The target is a DUF2283 domain-containing protein from Methanobacteriaceae.

Target sequence: MTITNSIEWEYDINGDSMFINEMEPYEYKESIEITDDIILDLDVNNKVVALEILDVSEVFGIEKKYIEQYLESIEADIITTDKLISIKALFTFSLDDESVPKVLDETTENDMGLLIPKTHLTTPAYAK

Starting nanobody, numbered sequentially along the chain: EVQLVESGGGLVQAGGSLRLSCVASGIIVENHYMAWYRQPPGNERDWVATIYLSKIKYADSVKGRFTVSRDNAKNTLYLQMNSLEPEDTATYYCWDRRNKIWGQGTLVTVSS

Predicted complex (target, then binder):
């Protein structure tokens, strides 16, 4: 069973960080670092409610001043097994009238054996 | 109710040091993306530093002189300011991204 959440995002140019969160209210419990730059937030029911990207300009190879202006859409899948937590995310930018995809595909150990529902995060069709 | 309360501001001579505190309630500082900002008189609010998990970032103008830290037992964020310059004169604010809440600010005046 896959949980699908509509998300919103904001880019903090000062911290060079992007925060991508479920549009519905949630009660935050904890964060899981997938990498030093990719963090998942879980609610009290182990539902994925946010994806956080740090050092965004370096991760995507895009100058900070263009990130918020040109990001068009985000889609992400979070899949867990007994042993692994995986994220595959597609960030689509419009640069010079071209659609430029940026893919994050990372996996970490599920050391705590968390039962995280399979999750799909997506920006709404007319999101910013 | 989420509250952020800054303290520790005051008058200091150029070259001096000062430590600011931001005491938080209603959140756990350790788990939140937080920042220090400052507003020089007659100017807009400028970013100073950000802290989240193990990452700390500083504005170029303060790098090497200012240090952010946390005391999790006191649920408090600190800004240690060394080698202060007159251009550091401002009201300093702490900020919590998740709740989009500012403190009331603490005034730092650096005299020549």
């Amino acid at each position: 069973m896959t949980i699908t959440n509509s998300i919103e995002w904001e880019y903090d140019i000062n911290g060079d960080s992007m925060f991508i969160n479920e549009m519905e209210p949630y009660e935050y419990k904890e964060s899981i670092e997938i990498t030093d730059d990719i963090i998942l937030d879980l609610d009290v029911n182990n539902k994925v409610v946010a994806l956080e990207i740090l050092d965004v300009s370096e991760v995507f190879g895009i100058e900070k001043k263009y990130i918020e202006q040109y990001l068009e859409s985000i889609e992400a899948d979070i899949i867990t097994t007994d042993k692994l937590i995986s994220i595959k995310a597609l960030f689509t930018f419009s640069l010079d009238d071209e659609s430029v995809p940026k893919v994050l595909d990372e996996t970490t150990e599920n050391d705590m054996g968390l039962l995280i529902p399979k999750t799909h995060l997506t920006t709404p069709a007319y999101a910013k | 109710e989420v509250q952020l309360v800054e303290s520790g501001g005051g008058l200091v001579q150029a070259g001096g040091s000062l430590r600011l505190s931001c005491v938080a309630s209603g959140i756990i500082v350790e788990n939140h993306y937080m920042a220090w900002y400052r507003q020089p008189p007659g100017n807009e609010r400028d970013w100073v530093a950000t802290i989240y998990l193990s990452k700390i970032k500083y504005a170029d103008s303060v790098k090497g002189r200012f240090t952010v830290s946390r005391d999790n037992a006191k649920n408090t964020l600190y800004l240690q300011m060394n080698s202060l310059e007159p251009e550091d004169t401002a009201t300093y604010y702490c900020w919590d991204r998740r709740n989009k809440i500012w403190g009331q600010g603490t005034l730092v005046t650096v005299s020549s």

All structures and effects on binding here come from computation, not experiment.

## Trial 1: CDR1 and CDR2

The binder receives Asn31→Asp, Thr50→Asp, Tyr52→Val and Lys55→Ser. Asn31 and Thr50 graze target Tyr28 and Gly15, respectively. Tyr52 hydrogen-bonds to target Glu52, Lys55 forms salt bridges with target Asp37 and Asp55, and both rest against target Leu54.

For this variant, binding probably deteriorates sharply, and the starting design remains the incumbent. No reliable bound structure emerges. Adding two carboxylates and removing a lysine plausibly suits this acidic surface poorly, though no replacement is isolated.

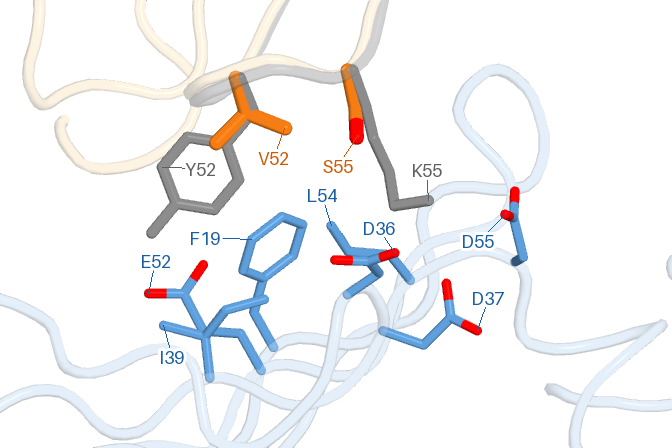
Lys55→Ser and Tyr52→Val laid onto the earlier pose, old side chains gray and new orange, with target residues including Asp37, Glu52 and Asp55 in blue. Dashes in these pictures mark polar contacts in a single prediction; the text goes by what most predictions agree on, which may be fewer bonds.

## Trial 2: Position 97

Arg97→Met changes a CDR3 residue lying against target Phe19. If it were made, binding would probably be compromised.

Methionine still meets Phe19. Elsewhere, the hydrogen bond to target Asp12 passes from binder Tyr33 to Tyr37, and contacts around target Gly15 shift. That rearrangement may explain the cost.

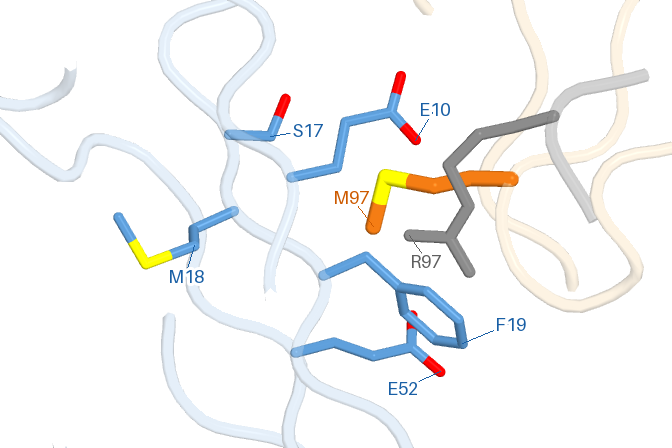
Arg97→Met beside target Ser17, Phe19 and Glu52.

## Trial 3: Position 97

Arg97→Lys keeps the positive charge next to target Phe19. Predicted binding with this replacement worsens greatly.

The variant cannot be placed confidently on the target. Charge alone evidently does not substitute for arginine, and the contacts do not explain why lysine fares worse than methionine.

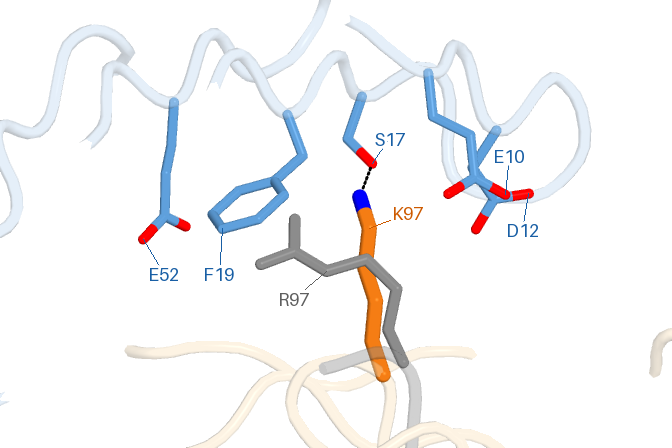
Arg97→Lys near target Glu10, Ser17 and Phe19.

## Trial 4: Position 33

Tyr33→Ile replaces a CDR1 residue that touches and hydrogen-bonds to target Asp12 and Ser17. For this variant, binding probably deteriorates severely.

No dependable complex is predicted. Isoleucine lacks both the flat ring and the hydroxyl, so it likely fits these polar strand residues poorly.

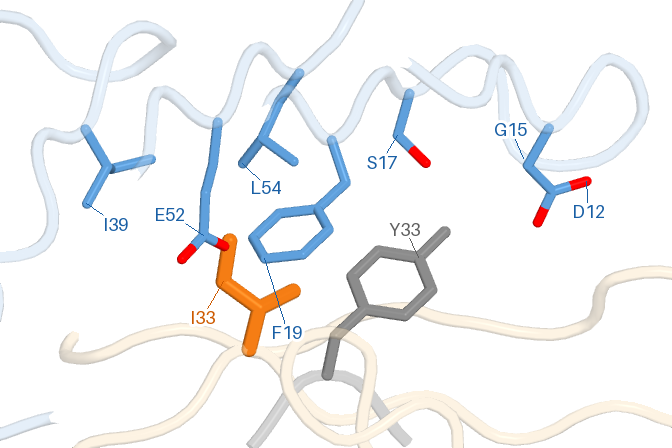
Tyr33→Ile with target Asp12, Gly15 and Ser17.

## Trial 5: Position 55

Lys55→Ser, now alone, shortens the CDR2 side chain that bridges target Asp37 and Asp55. If it were made, binding would probably be badly compromised.

The binding mode becomes uncertain, presumably because a short, neutral serine cannot link the two acidic loops. This replacement could suffice to explain trial 1.

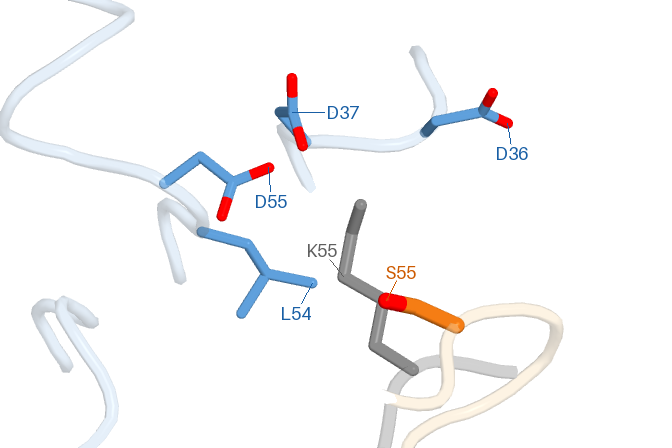
Lys55→Ser with target Asp37, Leu54 and Asp55.

## Trial 6: Position 52

Tyr52→Arg replaces the CDR2 ring that hydrogen-bonds to target Glu52 and leans on target Leu54. Predicted binding improves greatly, and the variant becomes the incumbent.

Arginine keeps the packing against both residues and forms a salt bridge with Glu52. That charge pair likely outweighs the loss of binder Tyr33's hydrogen bond to target Ser17.

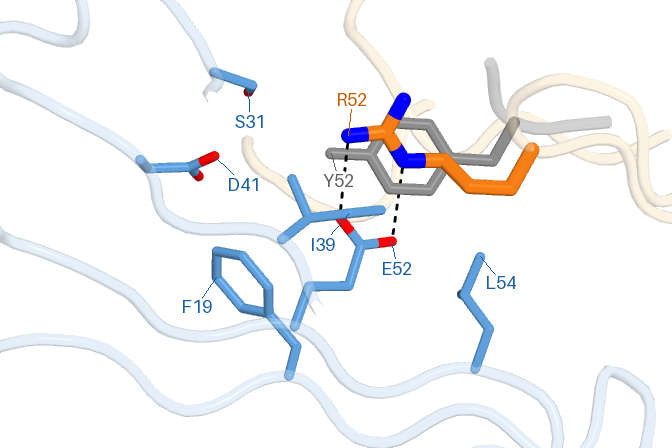
Tyr52→Arg among target Ile39, Glu52 and Leu54.

## Trial 7: CDR1 and CDR3

The replacements are Asn31→Asp, Tyr33→Val, Arg97→Gly and Arg98→Asn. In the incumbent, Asn31 brushes target Tyr28, Tyr33 hydrogen-bonds to target Asp12, Arg97 to target Ser17 and the Glu10 backbone, and Arg98 pairs with target Asp41. For this variant, binding probably deteriorates sharply.

Asp31 gains a hydrogen bond to target Tyr28 and Asn98 meets target Phe19, but Val33 hardly reaches the target and Gly97 makes no lasting contact. The lost polar bonds likely outweigh the gains.

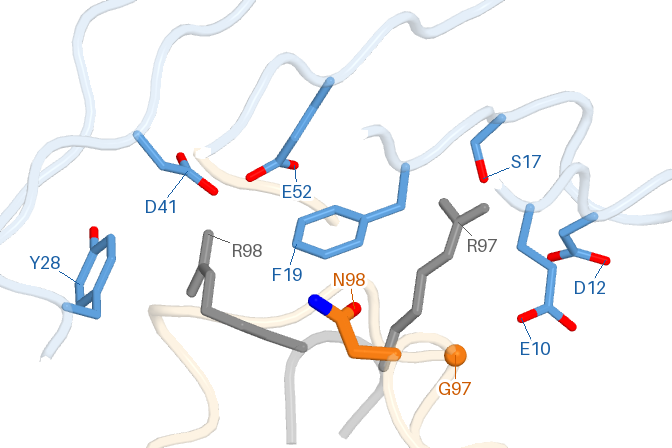
Arg97→Gly and Arg98→Asn near target Ser17, Phe19 and Asp41.

## Trial 8: Position 98

Arg98→Lys alters the CDR3 residue that touches target Tyr28 and pairs with target Asp41. If it were made, binding would probably be improved, so it joins the incumbent.

Lysine keeps the salt bridge and settles against target Phe19. Binder Arg97 trades its hydrogen bond to the target Glu10 backbone for a salt bridge with target Glu52. The slimmer cation may give its neighbour room.

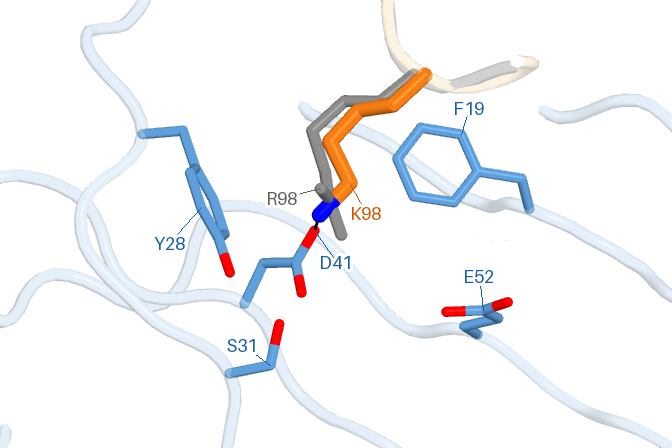
Arg98→Lys with target Phe19, Tyr28 and Asp41.

## Trial 9: Position 50

Thr50→Lys lengthens a CDR2 residue sitting against target Gly15. Modelled binding with it worsens greatly.

No convincing bound arrangement is found. Lysine probably lacks space so close to the target backbone, however acidic the wider surface is.

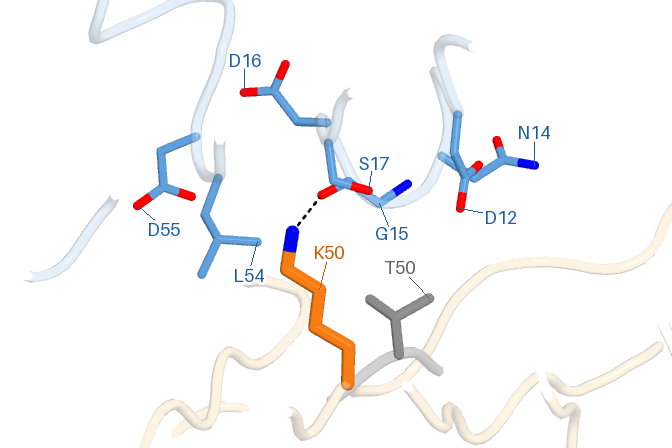
Thr50→Lys beside target Asn14, Gly15 and Asp16.

## Trial 10: All three CDRs

Ile28→Asn, Asn31→Gln, Ser54→Arg and Arg97→Gln come together. Ile28 and Ser54 have no stable target contact, Asn31 hydrogen-bonds to target Tyr28, and Arg97 engages target Ser17, Phe19 and Glu52. For this variant, binding probably improves, and all four replacements carry forward.

Arg54 forms salt bridges with target Glu33 and Asp36. Gln31 touches target Glu30 and bonds to Tyr28 through its own backbone, Gln97 keeps only Phe19, and Asn28 stays out of contact. The new salt bridges are a plausible cause, but none of the replacements is tested alone.

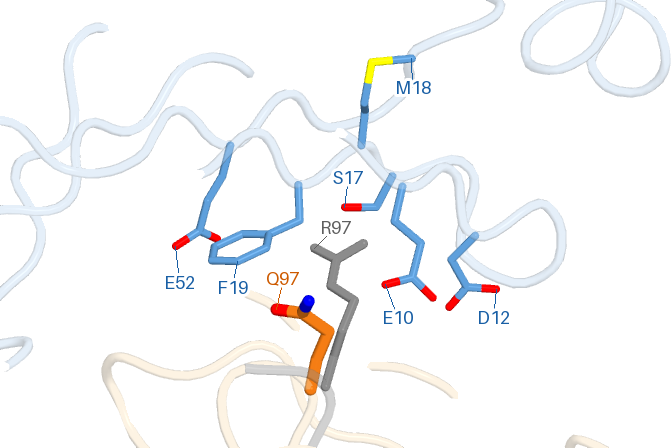
Arg97→Gln near target Ser17, Phe19 and Glu52.

## Trial 11: CDR1 and CDR2

The binder takes Tyr33→Asp, Arg52→Tyr, Leu53→Val and Lys57→Gln. Tyr33 bonds to target Asp12, Leu53 covers target Glu33 and Ile39, and Arg52 and Lys57 pair with target Glu52 and Asp55, respectively. If these were made, binding would probably be severely compromised.

The complex is no longer modelled with confidence. Removing two cations while placing an acid near Asp12 likely spoils the charge match.

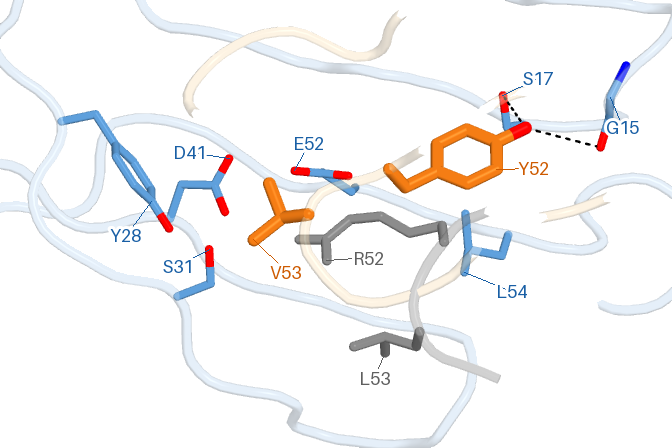
Arg52→Tyr and Leu53→Val with target Ser31, Glu52 and Leu54.

## Trial 12: All three CDRs

This trial combines His32→Val, Tyr33→Phe, Leu53→Ala and Lys98→Thr. His32 skims target Tyr28, Tyr33 bonds to target Asp12, Leu53 contacts target Glu33 and Ile39, and Lys98 now bridges target Asp41 and Glu52. Predicted binding worsens greatly.

Phe33 meets target Ser17 and Leu54 without a hydrogen bond, while Val32, Ala53 and Thr98 make little or no contact. Lost packing and lost polar bonds probably both contribute.

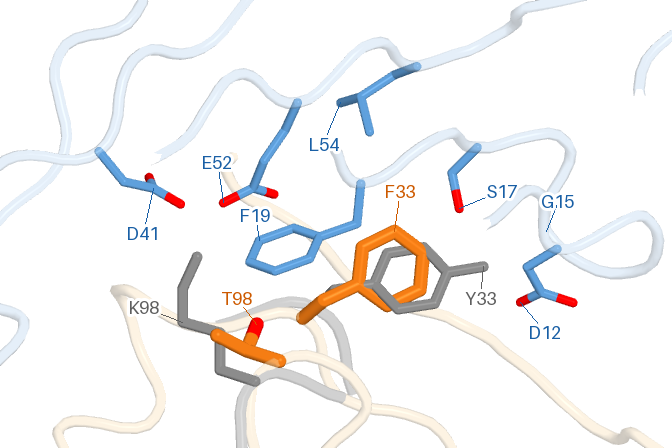
Tyr33→Phe and Lys98→Thr with target Asp12, Asp41 and Glu52.

## Trial 13: Position 33

Tyr33→Trp enlarges the ring lying on target Asp12 and Ser17. For this variant, binding probably deteriorates steeply.

Tryptophan lies across target Ser17, Met18 and Phe19 and makes no bond to Asp12. Binder Thr50 and Lys57 lose target Gly15, and Gln97 loses Phe19, suggesting that the larger ring displaces its neighbours.

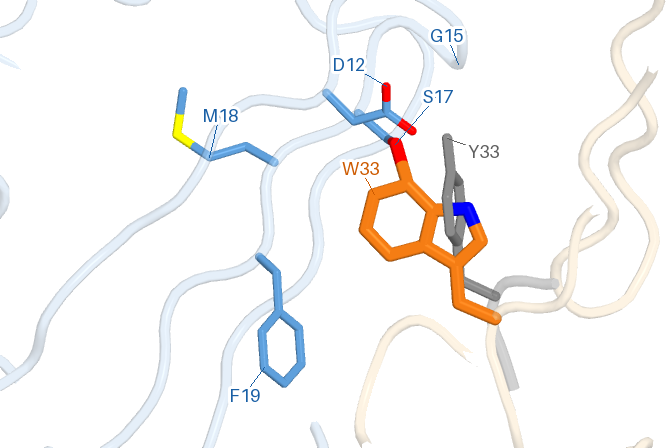
Tyr33→Trp with target Asp12, Ser17, Met18 and Phe19.

## Trial 14: CDR1 and CDR2

His32→Arg, Tyr33→Gln, Arg52→Val and Lys57→Trp change residues that respectively graze target Tyr28, hydrogen-bond to target Asp12, and pair with target Glu52 and Asp55. If these were made, binding would probably be heavily compromised.

No trustworthy placement results. Losing two salt bridges along with the tyrosine is a likely cause, though their shares cannot be separated.

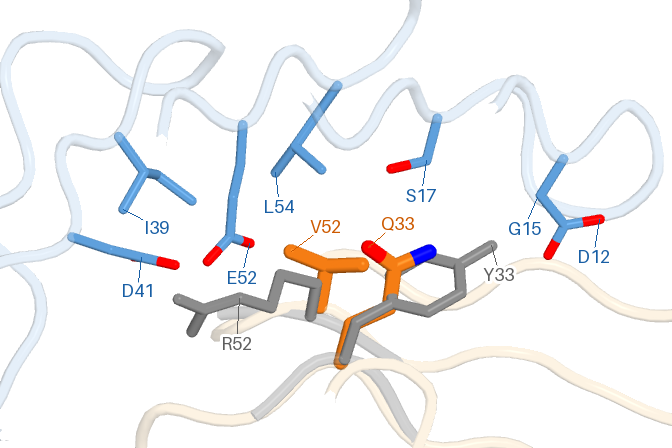
Arg52→Val and Tyr33→Gln laid onto the earlier pose, near target Asp12, Ser17 and Glu52.

## Trial 15: Position 55

Lys55→Ala trims the side chain that lies along target Leu54 and pairs with target Asp37 and Asp55. Computed binding with it worsens greatly.

As with serine, the binder finds no reliable position, which supports a need for reach and positive charge here.

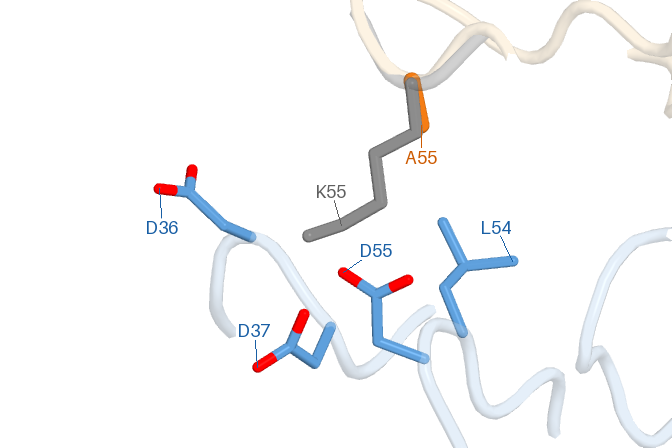
Lys55→Ala laid onto the earlier pose, beside target Asp37, Leu54 and Asp55.

## Trial 16: Position 57

Lys57→Phe replaces a CDR2 residue that touches target Gly15 and forms a salt bridge with target Asp55. For this variant, binding probably deteriorates sharply.

The bound geometry is left uncertain. A rigid, nonpolar ring cannot pair with the aspartate and may crowd the Gly15 loop.

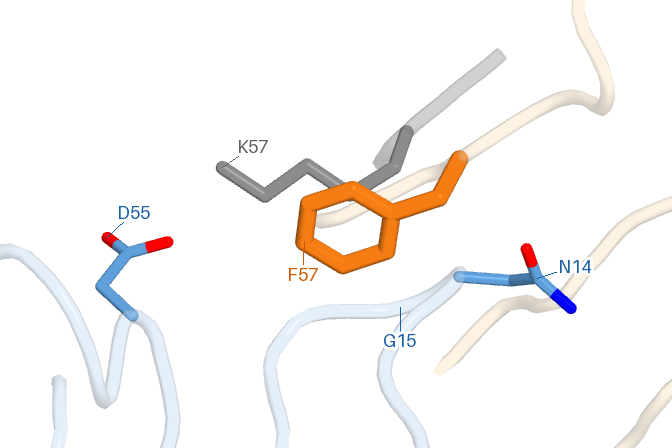
Lys57→Phe with target Asn14, Gly15 and Asp55.

## Trial 17: Position 33

Tyr33→Pro removes the aromatic side chain facing target Asp12 and Ser17. If it were made, binding would probably be compromised.

Proline only brushes target Glu52. Binder Gln97 moves from target Phe19 to Asp12, and Lys98 takes up Phe19. This may partly compensate, although it is unclear why proline costs less than the other single replacements here.

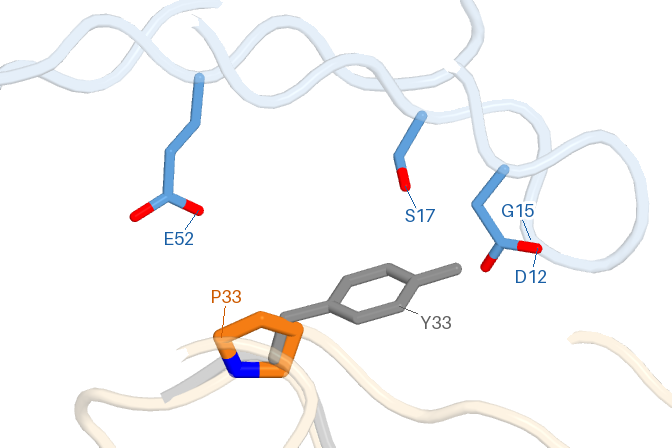
Tyr33→Pro near target Asp12, Ser17 and Glu52.

## Trial 18: All three CDRs

The replacements are Tyr33→Phe, Arg54→Asn, Lys57→Arg and Gln97→Gly. Tyr33 bonds to target Asp12, Arg54 pairs with target Glu33 and Asp36, Lys57 pairs with target Asp55, and Gln97 touches target Phe19. Predicted binding worsens greatly.

Phe33 retains packing but no hydrogen bond, and Asn54 and Gly97 lose contact. Arg57 bridges target Asp16 and Asp55 but approaches the like-charged target Lys64. Its extra salt bridge apparently cannot offset the losses.

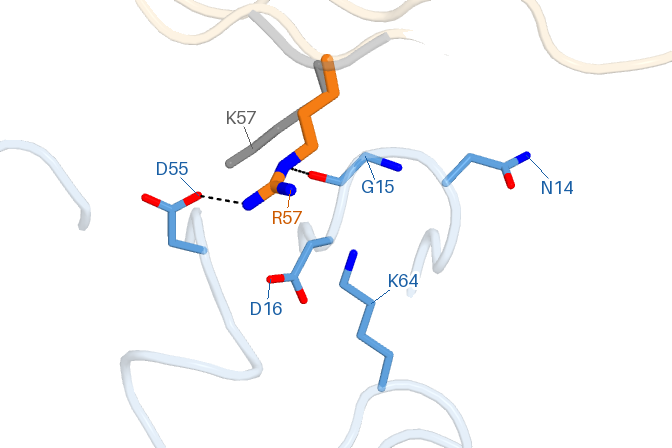
Lys57→Arg with target Asp16, Asp55 and Lys64.

## Trial 19: All three CDRs

Gln31→Trp, Tyr33→Arg, Leu53→Lys and Lys98→Asp are combined. Gln31 contacts target Tyr28 and Glu30, Tyr33 bonds to target Asp12, Leu53 covers target Glu33 and Ile39, and Lys98 bridges target Asp41 and Glu52. For this variant, binding probably deteriorates severely.

Trp31 rests on target Ser31 and Glu33, while Arg33 and Lys53 pair with target Glu52 and Glu33, respectively. Asp98 scarcely reaches the target, and binder Arg52 loses target Ser31 and Ile39. The new charge pairs seem not to repay the contacts given up.

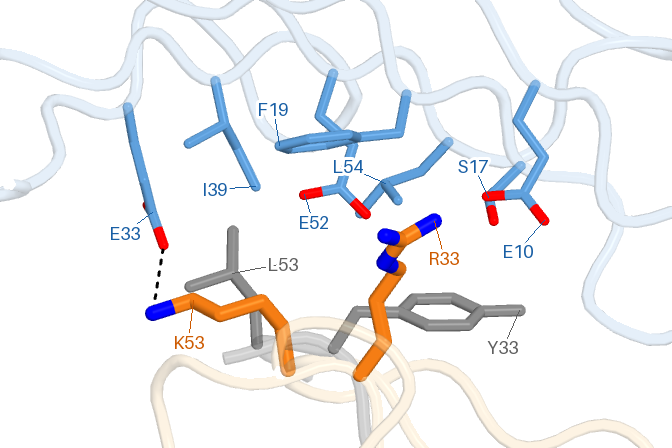
Tyr33→Arg and Leu53→Lys with target Phe19, Glu33, Ile39 and Glu52.

## What the predictions favor

The best design is the incumbent from trial 10, predicted to bind far better than the start, with a confidently modelled interface. It carries Ile28→Asn, Asn31→Gln, Tyr52→Arg, Ser54→Arg, Arg97→Gln and Arg98→Lys.

Final sequence: EVQLVESGGGLVQAGGSLRLSCVASGINVEQHYMAWYRQPPGNERDWVATIRLRKIKYADSVKGRFTVSRDNAKNTLYLQMNSLEPEDTATYYCWDQKNKIWGQGTLVTVSS

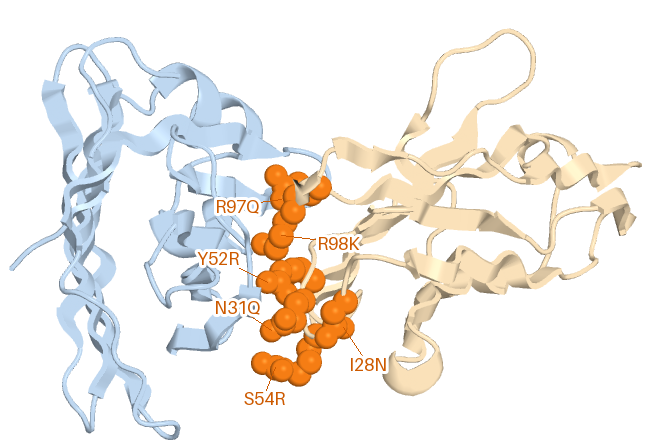
The final complex, target pale blue and binder pale orange, with side chains that differ from the start as orange spheres.

The predictions favor long, positive side chains placed opposite particular target acids. CDR2 carries much of the interface: Arg52 pairs with target Glu52, Lys55 with target Asp37 and Asp55, and Lys57 with target Asp55. Arg54 reaches target Glu33 and Asp36, though its benefit is not isolated. In CDR3, lysine is preferred to arginine at 98, facing target Asp41 and Glu52, and the unvaried Lys100 pairs with target Glu10.

Among these charges, the models favor tyrosine at binder position 33, with a ring to pack against target Ser17 and a hydroxyl for target Asp12. They also keep a small threonine at 50 against target Gly15 and, on weaker evidence, leucine at 53 over target Ile39. Position 97 accepts glutamine against target Phe19 in combination, although methionine and lysine each do worse than arginine.

They disfavor shortening or neutralizing the CDR2 lysines, replacing Tyr33, and putting lysine at 50. Every combination that adds an acid also fares poorly. Positive charge appears to help only where the side chain fits and leaves the neighbouring contacts largely intact.